# Shaping a minibinder against ribosomal protein uS15

The target is uS15, a protein of the small ribosomal subunit, here from cyanobacteria. The site is a helical surface where hydrophobic side chains lie among polar and charged ones.

Target sequence: MALLQERKLEIFSEYQKHPTDTGSSDVQVALLTERVNQLTTHLKLHPKDFSSRRSLLKIIGQRKRLLAYVRNQDRAHYKQLIQSLGVRG

Starting binder, 71 residues: SIFKDILLIVLKSLLKNLAILSGGPVEDVDNADVDTMKKIFKEFKKNAGDDEIAKVLLEEFEEVFRLYESQ

Predicted complex (target, then binder):
Amino acid sequence: MALLQERKLEIFSEYQKHPTDTGSSDVQVALLTERVNQLTTHLKLHPKDFSSRRSLLKIIGQRKRLLAYVRNQDRAHYKQLIQSLGVRG
Amino acid sequence: SIFKDILLIVLKSLLKNLAILSGGPVEDVDNADVDTMKKIFKEFKKNAGDDEIAKVLLEEFEEVFRLYESQ
């Protein structure tokens, strides 16, 4: 399952078309991921740039929190579905 | 699902970042299946040493991969 440039753009475009908070959060994860990539490339060339190292660690933390937010919204939708079906769970 | 696709994007990005920092080949990550990603991750974990950024990226990979498998 290779991720081609065209497929990556298709995924990002699909996220931008969703008019929900979850769709906006997906775009934010993608943007934070791009920042991580840029800082990682910079730090390869400048490994002792401690200010950039600190920024990278901060952004990784921000992405972690955003992924947890997206997961919690997905679990809420799943829990609501299970309750509407009358199934234990 | 869209969330599972997001998790996959993040997982591959994490491995690419580790490869960039260690000087490894980045192209192998884009075409990796799940079993290959596990192999690449274990190799980076074995070779990480005490680098704080590498440790944080490896830790995030484990957490995100667990979420990916649960989807």

The binder meets this surface mainly through helices 1 and 4. Every structure and binding effect below is computed, and none is measured. Each variant is made from the incumbent, the best design so far, and compared with it. All swaps are in the binder.

## Leucine 14 to aspartate, isoleucine 20 to valine, valine 56 to alanine

This mutant shows enhanced target binding in the prediction. On helix 1, Leu14 only grazes target Arg63, whereas Asp14 forms a salt bridge with it. Val20 keeps the isoleucine's contacts with target Thr40 and Lys44. On helix 4, Ala56 lets go of target Leu57 but still touches target Ile60. Binder Ser13 also gains a hydrogen bond to target Arg63, and binder Val10 reaches target Leu67.

The new charge pair is a plausible cause, though it is not tested alone. All three swaps carry forward.

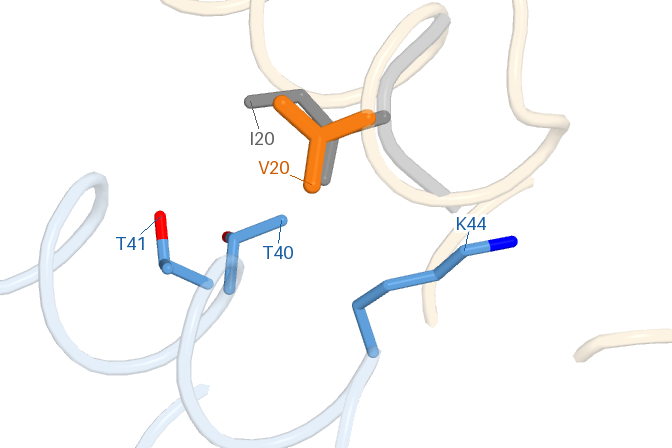
Isoleucine 20 to valine beside target Thr40, Thr41 and Lys44, with the old side chain gray, the new one orange and target residues blue. These views use one predicted model apiece and draw its polar contacts as dashes; the text follows the consensus of the predictions, so the two can differ.

## Isoleucine 6 to arginine, asparagine 17 to leucine

The binding outlook for this pair is likely negative. Arg6 gains a salt bridge to target Asp26 but gives up the isoleucine's hydrophobic contact with target Val29. Leu17 keeps touching target Thr40 and reaches target Leu56, but cannot make the asparagine's hydrogen bond to target Asn37. Binder Leu21 also leaves target Thr40. The new contacts apparently fail to repay the losses, and the incumbent stays.

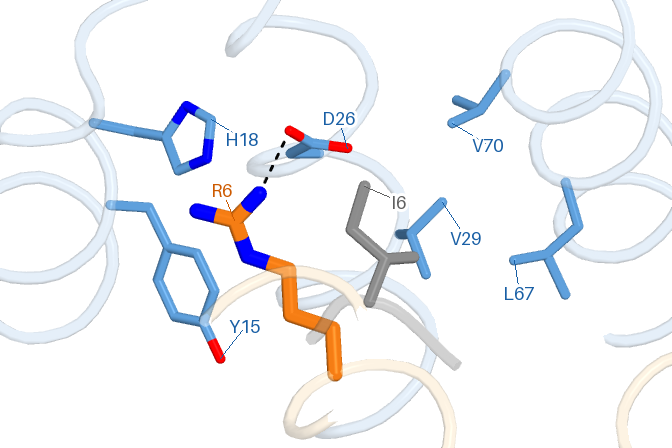
Isoleucine 6 to arginine, with target residues including Asp26 and Val29.

## Isoleucine 9 to methionine, glutamate 63 to histidine

This variant should bind about as well as the incumbent. On helix 1, the longer Met9 keeps target Tyr15 and extends to target Val29 and Ala30. On helix 4, His63 rests against target Lys64 without the glutamate's salt bridge. A gain may offset a loss, or both may matter little. Neither swap is kept.

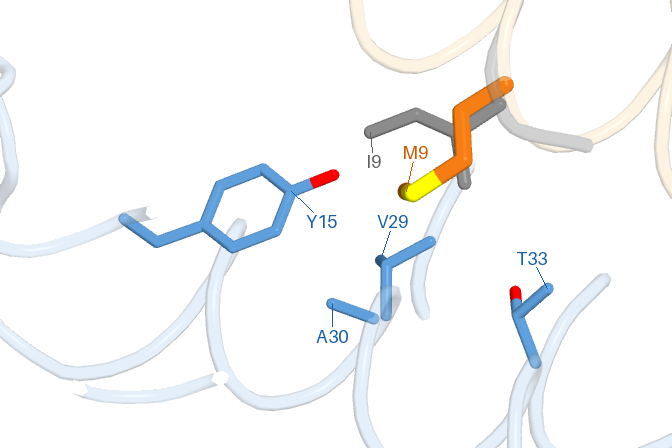
Isoleucine 9 to methionine near target Tyr15, Val29, Ala30 and Thr33.

## Asparagine 17 to histidine, glutamate 60 to lysine

The variant's predicted affinity decreases sharply. No reliable binding arrangement emerges, so only the old contacts are a guide. Binder Glu60 forms a salt bridge with target Arg63 and lies against target Lys64, so a lysine there would probably be repelled. His17 may also be an awkward substitute beside target Asn37. Both swaps are dropped.

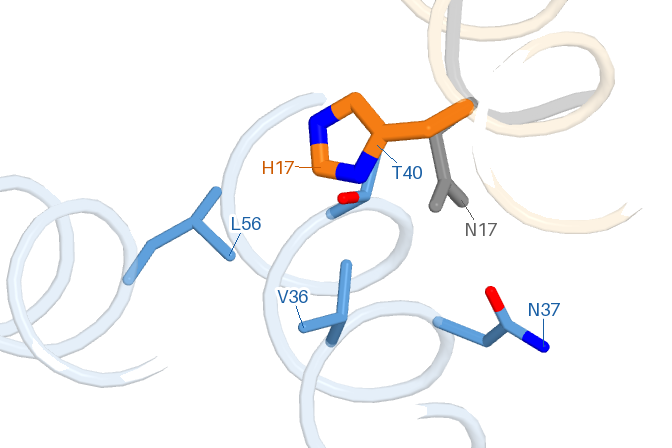
Asparagine 17 to histidine, overlaid on the incumbent's pose near target Val36, Asn37, Thr40 and Leu56.

## Isoleucine 2 to alanine, asparagine 17 to valine, glutamate 60 to serine

Target binding is roughly preserved in the modelled mutant. Ile2 has no consistent partner, and Ala2 merely brushes target Asp26. Val17 stays on target Thr40 without bonding to target Asn37, while Ser60 replaces the salt bridge to target Arg63 with a hydrogen bond. Binder Ser13 loses its own bond to that arginine.

Neither the asparagine's bond nor the glutamate's charge therefore seems indispensable, at least with compact replacements. The incumbent stays.

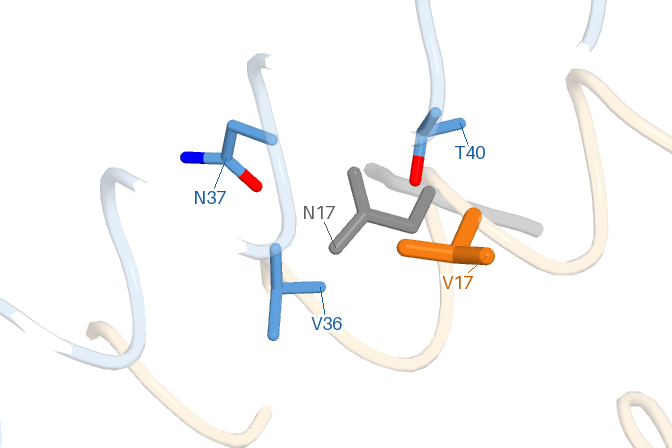
Asparagine 17 to valine beside target Val36, Asn37 and Thr40.

## Phenylalanine 3 to leucine, isoleucine 6 to leucine, valine 20 to leucine

Here the binding outlook is likely neutral. Leu3 keeps target Arg71 and trades target Val70 for Asp74. Leu6 still covers target Asp26 and Val29, and Leu20 still meets target Thr40 and Lys44. These helix 1 positions seem to accept some variety in hydrophobic shape. None of the swaps carries forward.

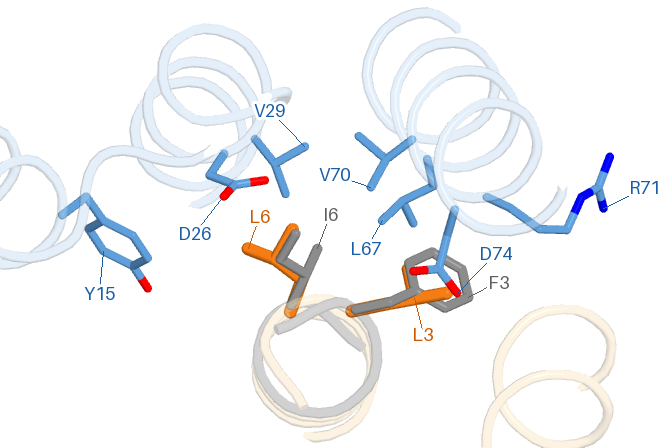
Isoleucine 6 and phenylalanine 3 to leucine, with target residues including Asp26, Val29, Val70, Arg71 and Asp74.

## Aspartate 14 to arginine, glutamate 60 to methionine

This variant should bind far less tightly than the incumbent. The model cannot place it on the target with confidence. Both original acids form salt bridges with target Arg63, and the swaps remove those charges while introducing a positive one. That probably leaves the arginine poorly compensated, and the variant is discarded.

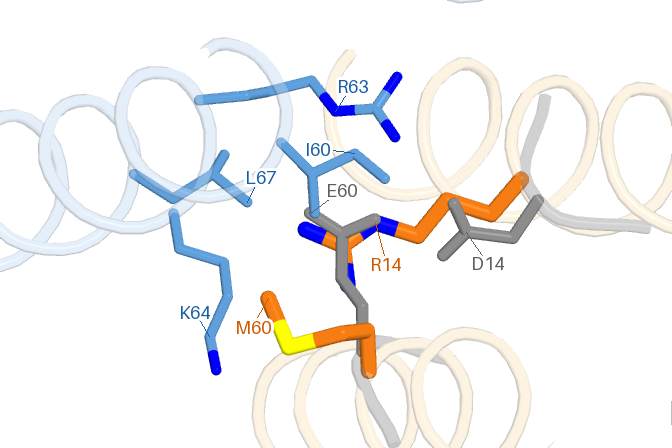
Glutamate 60 to methionine and aspartate 14 to arginine, overlaid on the incumbent's pose near target Ile60, Arg63, Lys64 and Leu67.

## Phenylalanine 3 to glutamate, serine 13 to tyrosine

Computed affinity falls steeply for this variant. Glu3 abandons target Val70 and Arg71 and lies against target Tyr15 instead. Tyr13 leans on target Thr33 and Asn37, losing the serine's hydrogen bonds to target Asn37 and Arg63. A charge replacing a hydrophobic contact and a ring replacing a small hydroxyl could each be costly. Neither is kept.

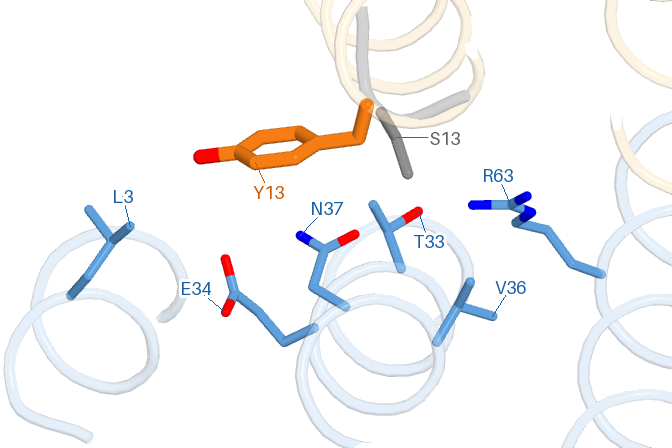
Serine 13 to tyrosine, with target residues including Thr33, Asn37 and Arg63.

## Leucine 7 to valine, valine 20 to isoleucine, glutamate 60 to proline

This mutant's predicted target binding is greatly diminished. Val7 loses the leucine's faint touch on target Leu67, while Ile20 keeps the usual contacts. Pro60 has no lasting partner, and the binder shifts, separating binder Val10 from target Leu67 and binder Leu67 from target Arg71.

Proline is the natural suspect, since it removes the salt bridge to target Arg63 and lacks the backbone hydrogen that a helix relies on. The incumbent stays.

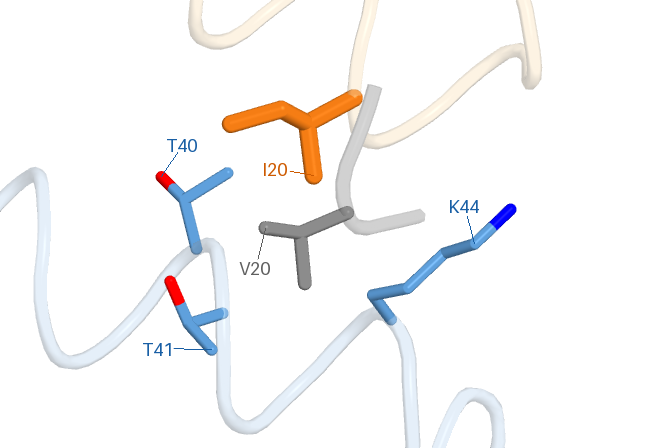
Valine 20 to isoleucine beside target Thr40, Thr41 and Lys44.

## Asparagine 17 to tyrosine, isoleucine 53 to alanine

The binding outlook is likely strongly negative. Tyr17 trades the bond to target Asn37 for one to target Arg53 and reaches target Leu56. On helix 4, Ile53 spans target Arg53, Leu56 and Leu57, but Ala53 retains only the last. The binder moves, and its Glu63 loses the salt bridge to target Lys64. Adding bulk to one helix while trimming the other may upset the fit. Both swaps are dropped.

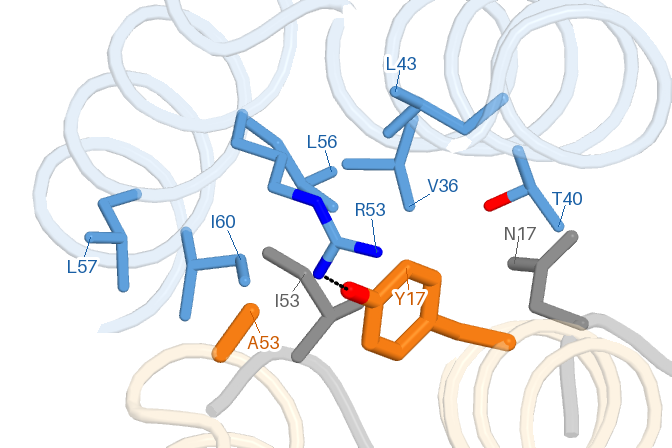
Asparagine 17 to tyrosine and isoleucine 53 to alanine, with target residues including Thr40, Arg53, Leu56 and Leu57.

## Serine 13 to glutamate, aspartate 51 to asparagine

This variant is expected to bind much less tightly than the incumbent. Glu13 still bonds to target Asn37 and touches target Thr33, but no longer engages target Arg63. In the loop before helix 4, neutral Asn51 loses the aspartate's salt bridge to target Arg53. Binder Phe3 and Leu7 gain contact with target Leu67, apparently too little to compensate. The incumbent stays.

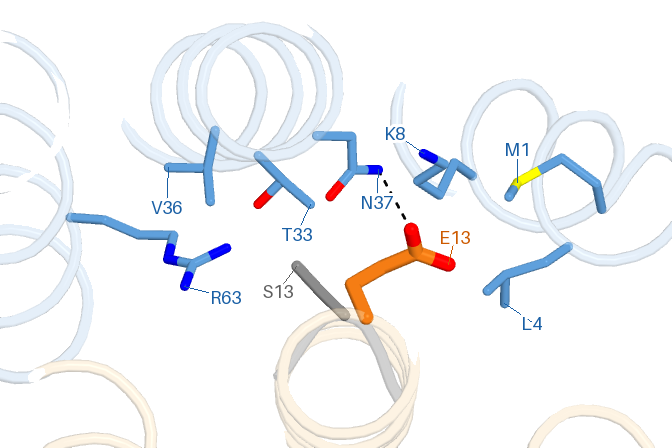
Serine 13 to glutamate, with target residues including Thr33, Asn37 and Arg63.

## Serine 13 to arginine, leucine 21 to phenylalanine

The variant's modelled affinity decreases greatly. Arg13 lies against target Thr33 and Asn37 without the serine's hydrogen bonds, and brings its positive charge close to target Arg7. Phe21, on helix 1, extends beyond target Thr40 to Leu43 and Leu56. Neither swap is kept.

Aromatic, acidic and basic replacements for Ser13 all appear in large predicted losses. Each has a companion swap, but together they suggest that a small side chain suits this spot.

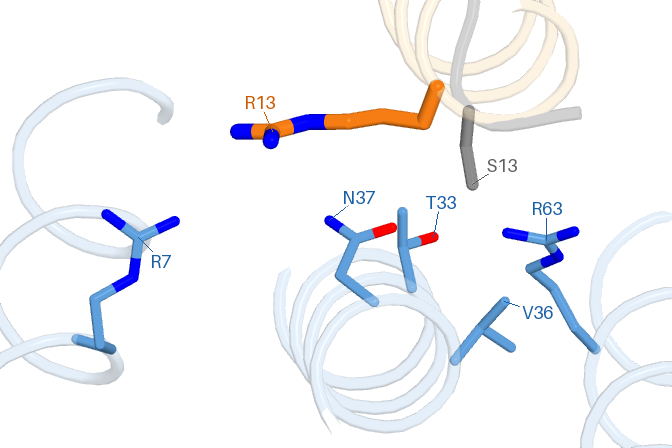
Serine 13 to arginine near target Arg7, Thr33, Val36, Asn37 and Arg63.

## Phenylalanine 3 to tyrosine, asparagine 17 to threonine

Predicted target binding is about preserved in this mutant. Tyr3 keeps target Val70 but leaves target Arg71. Thr17 touches and hydrogen bonds to target Thr40, giving up target Asn37. Binder Leu21 loses target Thr40 and binder Glu63 loses its salt bridge, with little net effect. Like valine, compact threonine seems acceptable at position 17. The incumbent stays.

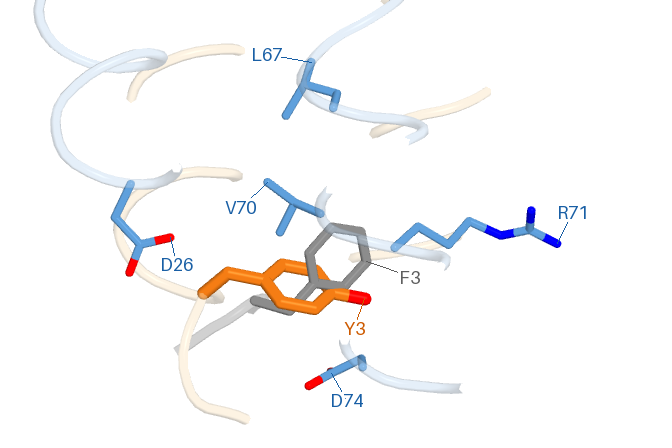
Phenylalanine 3 to tyrosine, with target residues including Val70, Arg71 and Asp74.

## Isoleucine 2 to serine, asparagine 17 to glutamine, alanine 56 to leucine

The binding outlook for this trio is likely very negative. Ser2 gains a hydrogen bond to target Asp26, and Gln17 bonds to target Asn37 and Thr40 while touching Val36. On helix 4, Leu56 meets target Leu57 instead of Ile60. Binder Ile53 loses target Leu57, and binder Leu57 loses target Ile60.

Added bulk at 17 or 56 may disturb the hydrophobic fit of helix 4 more than the new bonds help. The variant is discarded.

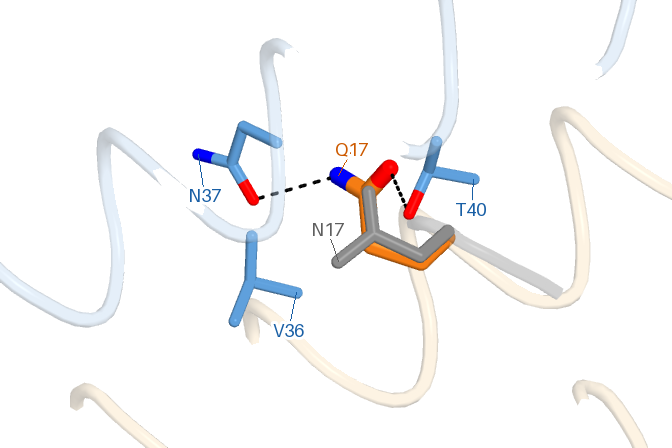
Asparagine 17 to glutamine beside target Val36, Asn37 and Thr40.

## Isoleucine 6 to leucine, leucine 57 to phenylalanine

This variant should bind more tightly than the incumbent. Leu6 keeps target Asp26 and Val29 and adds Val70. On helix 4, binder Leu57 touches only target Ile60, whereas Phe57 also covers target Val36 and Leu56. Binder Phe3 and Leu7 settle against target Leu67, and binder Leu21 gains a backbone hydrogen bond to target Lys44.

The ring filling a hydrophobic patch is an attractive explanation, since Leu6 appears earlier in a neutral variant, but neither swap is isolated. Both carry forward.

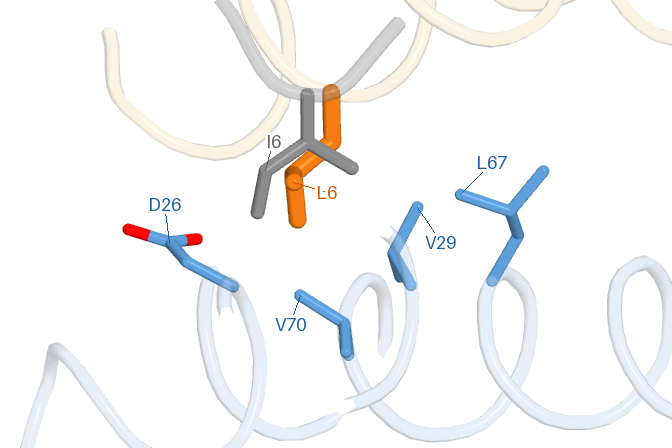
Isoleucine 6 to leucine among target Asp26, Val29, Leu67 and Val70.

## Isoleucine 2 to serine, glutamate 60 to aspartate

The variant's predicted affinity increases. Ser2 only skims target Asp26, and the shorter Asp60 keeps both the contact with target Ile60 and the salt bridge to target Arg63. Binder Glu63 gains packing against target Lys64, while binder Ser13 loses its bond to target Arg63 and binder Leu67 leaves target Arg71. These contacts do not clearly explain the gain. Both swaps join the incumbent.

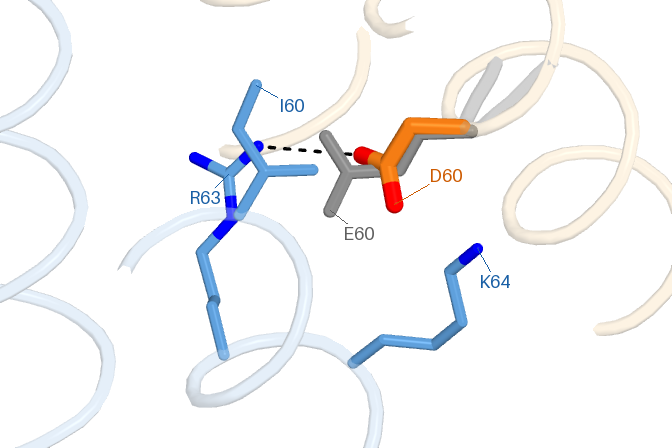
Glutamate 60 to aspartate beside target Ile60, Arg63 and Lys64.

## Isoleucine 53 to valine, leucine 58 to valine

Computed target binding is roughly preserved in this mutant. Val53 keeps target Arg53 but no longer reaches target Leu56 or Leu57. Position 58, also on helix 4, makes no consistent contact either way. Some trimming at 53 thus seems tolerable in this background. Neither swap is kept.

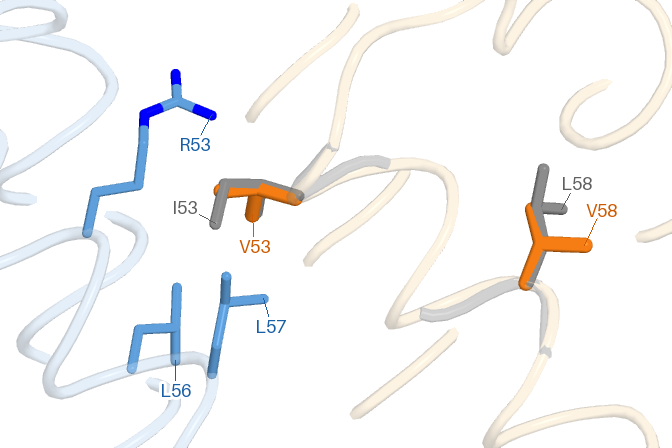
Isoleucine 53 and leucine 58 to valine, with target Arg53, Leu56 and Leu57.

## The resulting design and what the target wants

The best design carries Ser2, Leu6, Asp14, Val20, Ala56, Phe57 and Asp60. It is predicted to bind far better than the start, with a confidently modelled interface.

Final sequence: SSFKDLLLIVLKSDLKNLAVLSGGPVEDVDNADVDTMKKIFKEFKKNAGDDEIAKAFLEDFEEVFRLYESQ

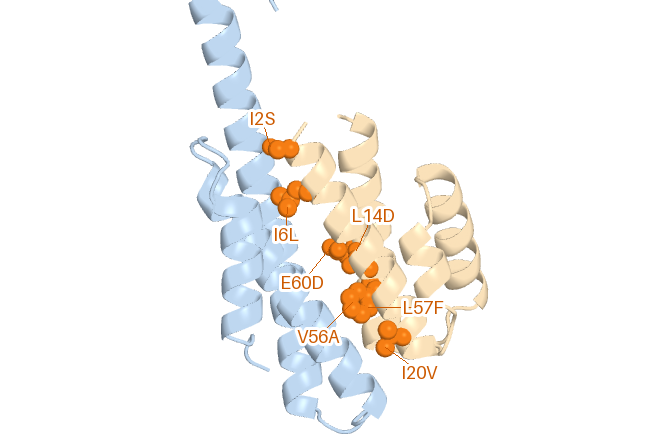
The final complex, with the target pale blue, the binder pale orange and side chains that differ from the start as orange spheres.

Although every swap is tested in company, the predictions favor acids facing the target's basic residues. Binder Asp14 and Asp60 pair with target Arg63, and binder Asp51 with target Arg53. Binder Glu63 pairs with target Lys64 but appears more replaceable.

They also favor hydrophobic side chains at binder positions 3, 6, 7 and 10, covering target Val29, Leu67 and Val70, and at 20 and 21 beside target Thr40. On helix 4, Phe57 and isoleucine or valine at 53 suit the surface around target Leu56 and Ile60, with a small alanine at 56.

Near target Asn37, the predictions favor compact residues: serine at binder position 13, and asparagine, threonine or valine at 17. They argue against larger side chains at those two spots, positive charges at 14 or 60, charges at 3 or 6, and proline at 60 within helix 4.